# Reshaping a minibinder for a hemerythrin-like protein

The target is a hemerythrin-like domain-containing protein from Kitasatospora.

Target sequence: MATEQGLDLLEQLTTDHEVLRVRFSELAGLPLGDPRRDRLASLTADTLVRHLAAEDEYLYPLARDGRPPHDDAVAHGLQTHTALYGLVRELETTAAGSTEFDRLLARLIEEATGHFGLEEAQLFPTVRANAAPPRLTVLGEQARETERTASPHPGPAGPHESLPPDDLVAPELTWHERMHRLFRFGDTREN

Starting binder: MSNKERIRRDFKRIKEIAKENPAIGEYIAGPEPPDLEKAKKLPPEPLEEMRQTYQEILDILDEE

Computed backbone of the complex, before any changes:
Amino acid sequence: MATEQGLDLLEQLTTDHEVLRVRFSELAGLPLGDPRRDRLASLTADTLVRHLAAEDEYLYPLARDGRPPHDDAVAHGLQTHTALYGLVRELETTAAGSTEFDRLLARLIEEATGHFGLEEAQLFPTVRANAAPPRLTVLGEQARETERTASPHPGPAGPHESLPPDDLVAPELTWHERMHRLFRFGDTREN
Amino acid sequence: MSNKERIRRDFKRIKEIAKENPAIGEYIAGPEPPDLEKAKKLPPEPLEEMRQTYQEILDILDEE
Repeated sequence: MATEQGLDLLEQLTTDHEVLRVRFSELAGLPLGDPRRDRLASLTADTLVRHLAAEDEYLYPLARDGRPPHDDAVAHGLQTHTALYGLVRELETTAAGSTEFDRLLARLIEEATGHFGLEEAQLFPTVRANAAPPRLTVLGEQARETERTASPHPGPAGPHESLPPDDLVAPELTWHERMHRLFRFGDTREN
Repeated sequence: MSNKERIRRDFKRIKEIAKENPAIGEYIAGPEPPDLEKAKKLPPEPLEEMRQTYQEILDILDEE
């Protein structure tokens, strides 16, 4: 049976990362005080939380059970999820357009971007090597259902793990950011 | 084809264009910072295809 199957788990999660990187780049191109920026930040955070819920449910149990074991990377990734959920909760209670909102948003973007890179480098190859392709196809469908139905508001969790404020390094421009600057997509929407 | 599958295909096409056109690939993903003067010298036809493909991704995302 030739198949137009949906994306498998790792294809789904990789595509989610790319979509979120696009959204991060759009946010970086919007001026402070633009009402679209507030709405886009809210939509982006909602998308992030739903994506992380699918990772919690499907990616991390597979990675924990994989061979060779990656227990440190799994523990670190789940701690980063806790920190990201905390940042989203803080954003939800912070006035849009404030300096604190901008700082929290920049931190969310930097933390999520670094996290996606680590998952792609350290966890996805292990899961691909250890899981049967039909299982990954089924889990992809389940991840899409979780993303569609999960609450965009993270439940109560302990305080997020903060990075020291002065240890954050400005991220290198991603290729998504370079695309936005090169083509000036924000400017084409003036009408 | 689902919107996510269309988006994945579009990201793959963007990466293929960058690979097929080393000047574009270096501008977008290379270690050097972007430079507007170098941008003006990029091959225009593959660059326009890349722009249109990325715009399709943005359009799909805006449908939600």

Every structure and every change in binding described here is a computed prediction, not a measurement.

## The binder's first two helices

Trial 1 is E5→T, and the predicted effect is neutral. In helix 1, the glutamate rests against the target's L7, while the shorter threonine only grazes it. That contact seems to matter little, and the starting binder remains the working design.

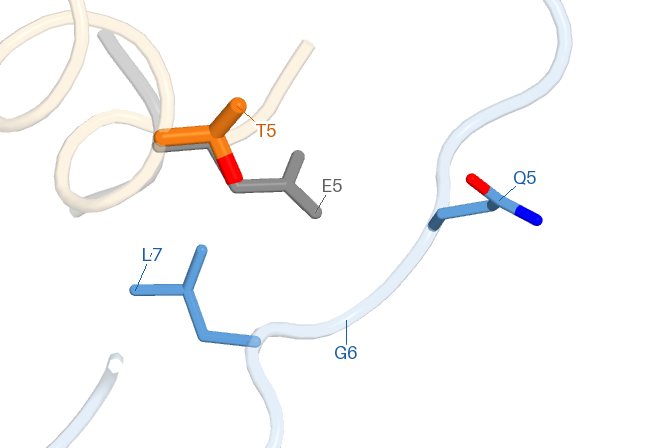
E5→T near the target's Q5, G6 and L7, with the old side chain in gray, the new one in orange and target residues in blue. Only one of the repeated predictions is pictured each time, with dashes for its possible hydrogen bonds; some don't hold up in repeat predictions, and the text doesn't count them.

Trial 2, I28→F, comes out ahead in the prediction. This helix 2 isoleucine lies against the target's W175 and M179. Phenylalanine keeps both and also reaches R178, L182 and F183. Some packing elsewhere is traded, but the broad ring probably covers this largely nonpolar patch better. F28 joins the working design.

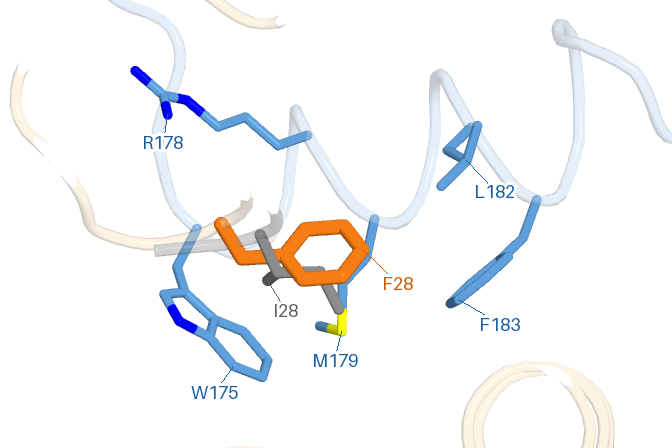
I28→F beside the target's W175, R178, M179, L182 and F183.

Trial 3 tries F28→Y + L58→Q, with a strongly negative predicted effect. One swap adds a hydroxyl to that ring, and the other makes a helix 4 leucine near the target's R184 polar. Either could be costly to bury, but no reliable pose emerges to check this. Both are dropped.

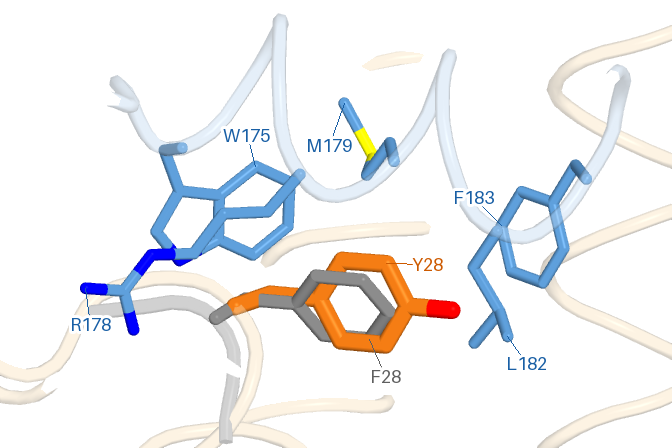
F28→Y laid onto the earlier pose, with the target's W175, R178, M179, L182 and F183.

## Where helices 1 and 4 meet the target

Trial 4 brings R8→A + M50→L, and the predicted effect is positive. In helix 1, alanine gives up arginine's salt bridge to the target's E11, staying against L7 and adding T15. In helix 4, position 50 switches from the target's F183 to M179. Compact nonpolar side chains may settle better here, though neither swap can be credited alone. Both are carried forward.

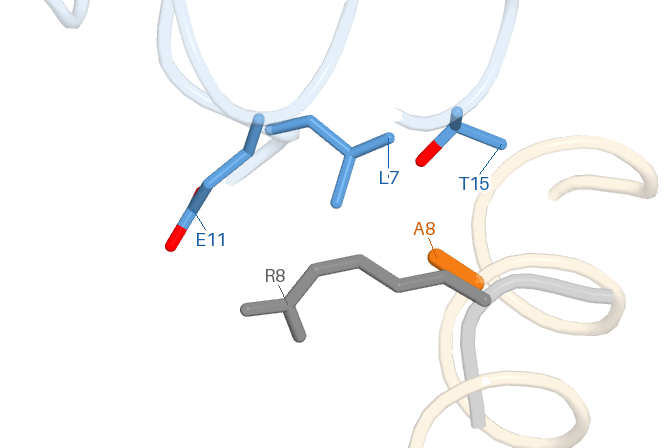
R8→A with the target's L7, E11 and T15.

In trial 5, F11→A + A39→V + R51→L falls far behind in the prediction. The binder's F11, in helix 1, had covered the target's E18, V22 and W175. A39 in helix 3 had brushed L182, and R51 in helix 4 had lain along F183 and F185. Removing the ring plausibly leaves a hole, but there is no dependable pose and the cause stays uncertain. None is kept.

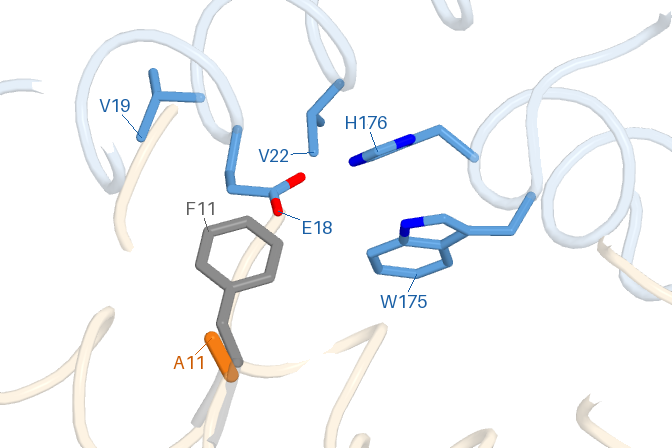
F11→A laid onto the earlier pose, with the target's E18, V19, V22, W175 and H176.

For trial 6, I14→V + F28→Y + L58→F, the predicted effect is sharply negative. The smaller valine in helix 1 loses the target's W175, and the binder shifts. Y28 hydrogen-bonds to the target's H176 and H180 but leaves R178 and L182. Position 58 moves from the target's E26, H180 and F185 to V22, W175 and R178. The binder's Y27 and G30 also lose backbone hydrogen bonds to R178. The new contacts apparently cannot replace the old fit, so the working design stands.

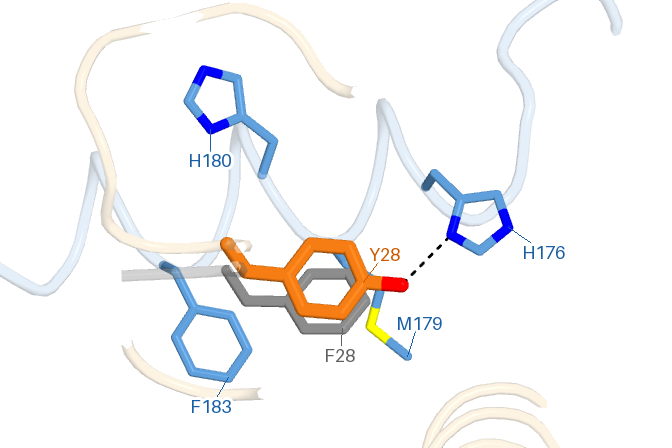
F28→Y with the old binder laid onto the new pose, beside the target's H176, M179, H180 and F183.

## Helix 4 and the surrounding contacts

Trial 7, Y27→M + Y54→M + L58→D, ends up far behind in the prediction. Y27 in helix 2 had leaned on the target's L182. Y54 in helix 4 had nestled among V22, W175, M179, H180 and F185, hydrogen-bonding to H180. Methionine lacks both ring and hydroxyl, and aspartate at 58 could repel the target's E26. Without a trustworthy pose these remain guesses, and the swaps are discarded.

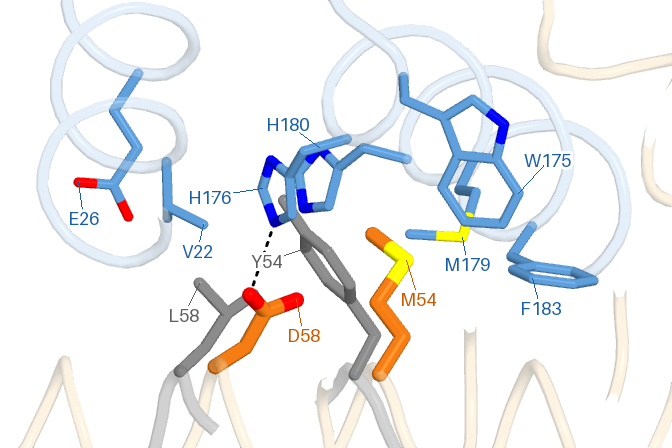
Y54→M + L58→D with the target's V22, E26, W175, H176, M179, H180 and F183.

Trial 8 combines F28→V + Q55→D + L61→F, and the predicted effect is heavily negative. Valine offers less surface than the ring at 28. In helix 4, Q55 had touched the target's F185, a poor partner for a negative charge, and L61 had fitted against V19, V22 and R23, where a ring might crowd. No convincing pose separates these possibilities, and nothing is retained.

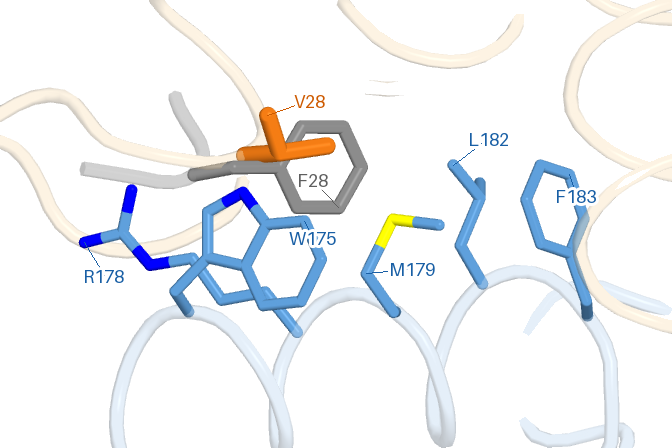
F28→V with the target's W175, R178, M179, L182 and F183.

With L47→G, trial 9 comes out behind in the prediction. This helix 4 leucine presses on the target's F183, a contact glycine cannot hold. The pose shifts: the binder's F28 loses F183, and its R51 and Y54 lose F185. Leucine seems to brace its neighbors, and glycine may also loosen the helix. L47 stays.

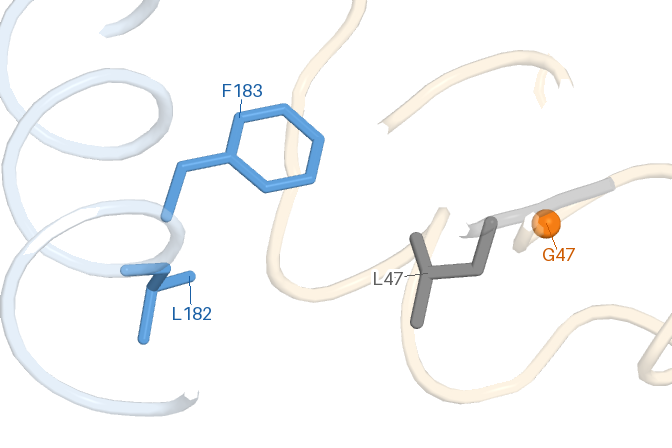
L47→G near the target's L182 and F183.

Trial 10 makes A8→H + P34→G, and the prediction is essentially level. Histidine keeps the target's L7, reaches E11 and hydrogen-bonds to T15, while the loop glycine loses proline's contact with R178. The swaps may cancel, or both may be minor. The working design is unchanged.

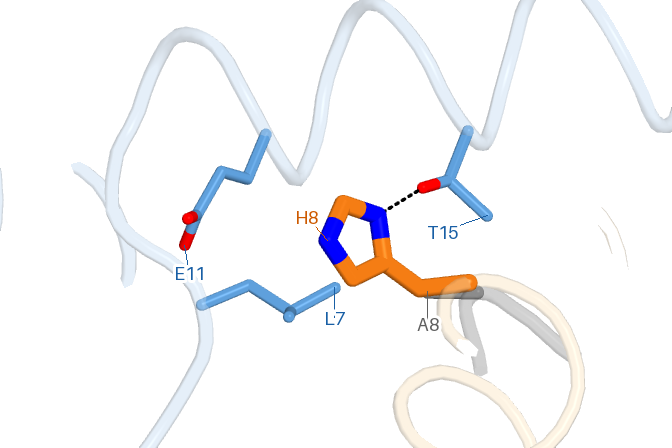
A8→H with the target's L7, E11 and T15.

In trial 11, M1→E + Y54→E + L61→W has a strongly negative predicted effect. The binder's terminal M1 had no lasting target contact. Glutamate at 54 would bury a charge in a mostly nonpolar pocket, and tryptophan may overfill the leucine's place beside the target's V19 and V22. No reliable pose confirms either idea, and the swaps are left out.

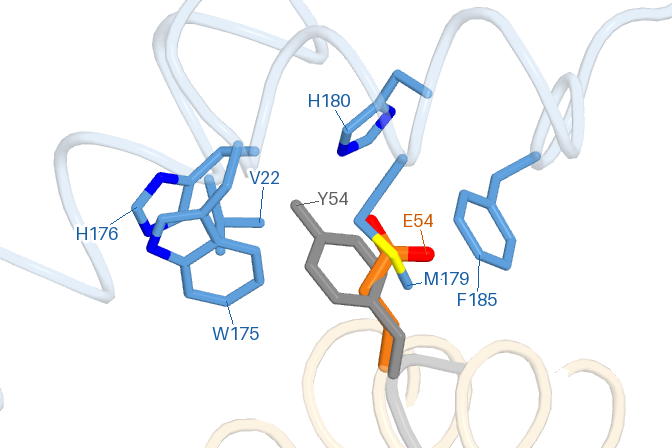
Y54→E laid onto the earlier pose, with the target's V22, W175, H176, M179, H180 and F185.

Trial 12, I14→M + F28→D + Y54→F, lands far behind in the prediction. Methionine adds the target's M179 to its W175 contact, but aspartate merely skims R178 and R181, abandoning the nonpolar patch. F54 loses the hydrogen bond to the target's H180 and the packing with W175, M179 and F185, while picking up F183. Several binder contacts with R178 vanish too. Either aromatic position could account for the drop, and none of the swaps is adopted.

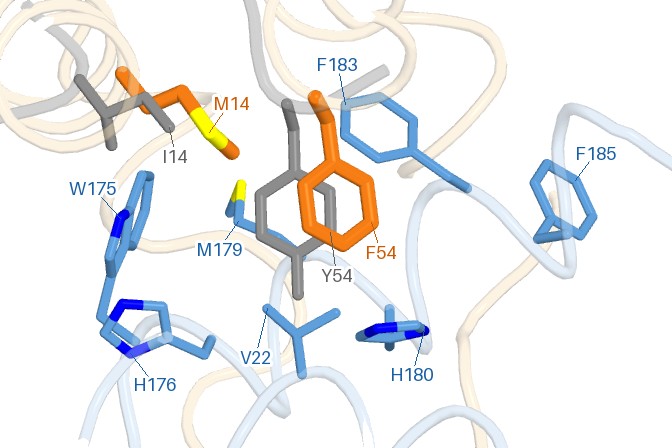
Y54→F + I14→M with the target's V22, W175, H176, M179, H180, F183 and F185.

## Helices 1 and 3 and the loop beside the target's R178

Trial 13 is K4→Y + A39→S + K41→D, and it comes out ahead in the prediction. In helix 1, lysine had touched the target's T15 and formed a salt bridge with D16. Tyrosine spreads across Q12, T15, D16 and V19, hydrogen-bonding to the side chain and backbone of D16. In helix 3, S39 sits more firmly on the target's L182, while position 41 has no lasting contact before or after. The tyrosine's wider footprint is a plausible explanation, though it is not tested alone. All three enter the working design.

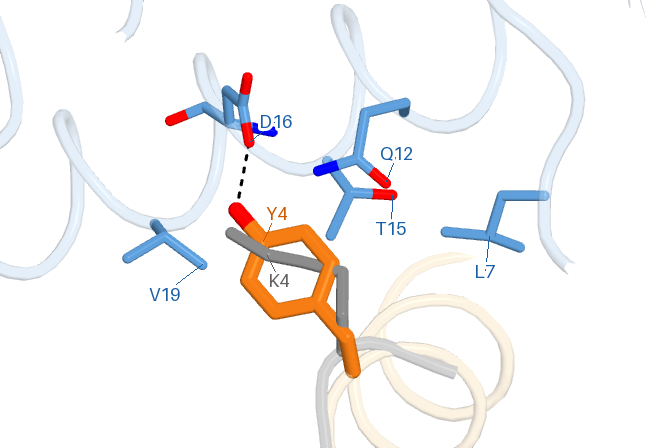
K4→Y with the target's L7, Q12, T15, D16 and V19.

For trial 14, F11→Y, the predicted effect is markedly negative. With just a hydroxyl added, this binder ring keeps the target's E18 but loses V22 and W175. The binder's Y54 also loses W175. The site probably has little room for a polar tip, so F11 stays.

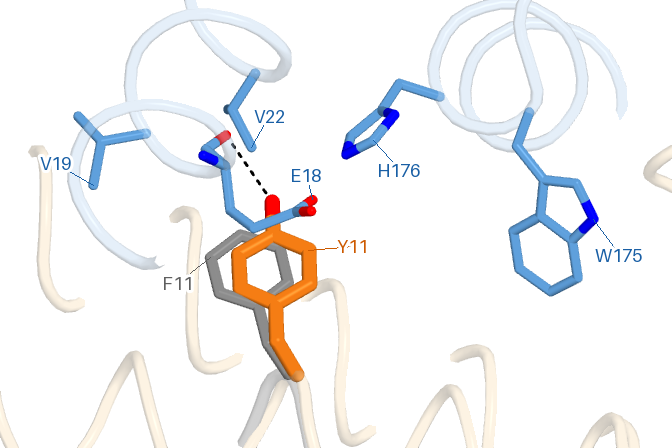
F11→Y with the target's E18, V19, V22, W175 and H176.

Trial 15, G30→P, comes out far behind in the prediction. This loop glycine only brushes the target's R178, so direct contact explains little, and the variant has no credible pose. Rigid proline may distort the loop that lets the binder's P31 and E32 hydrogen-bond to R178 through their backbones. G30 is kept.

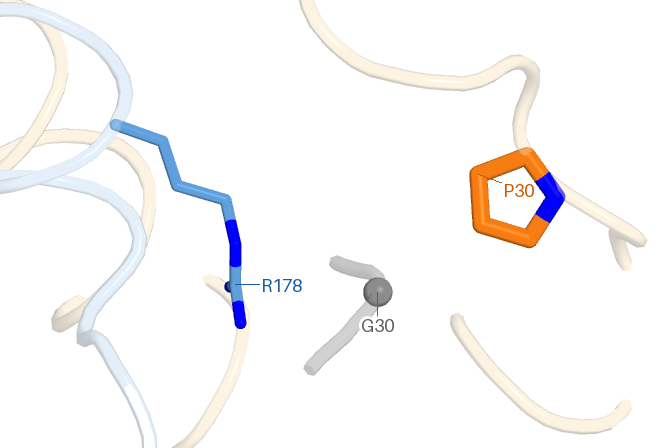
G30→P laid onto the earlier pose, beside the target's R178.

## The whole interface

The best design overall carries K4→Y + R8→A + I28→F + A39→S + K41→D + M50→L. It comes out far ahead of the start in the prediction, with a confidently modelled interface.

Final binder: MSNYERIARDFKRIKEIAKENPAIGEYFAGPEPPDLEKSKDLPPEPLEELRQTYQEILDILDEE

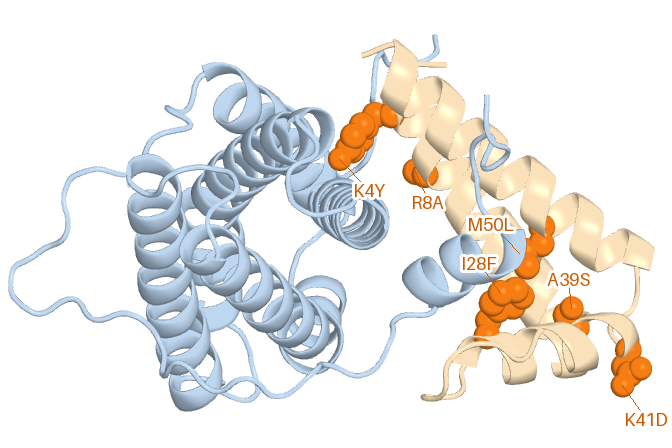
The final complex, with the target in pale blue, the binder in pale orange and side chains that differ from the start as orange spheres.

## What this target wants from a binder

The predictions favor nonpolar cover over the target's V22, W175, M179, L182 and F183. Single swaps support phenylalanine at binder positions 11 and 28, leucine at 47 and glycine at 30, in the loop whose backbone meets the target's R178.

Evidence from combined swaps is less direct. It favors keeping the binder's Y54, with its hydrogen bond to the target's H180, and the leucines at 58 and 61. Tyrosine at 4, alanine at 8 and leucine at 50 belong to favorable combinations, while positions 5 and 8 appear to tolerate alternatives.

The predictions argue against a hydroxyl on the ring at 11, glycine at 47 and proline at 30, and probably against polar or charged replacements at 28, 54 and 58. Salt bridges from binder positions 4 and 8 appear expendable, provided the aromatic center of the interface stays well packed.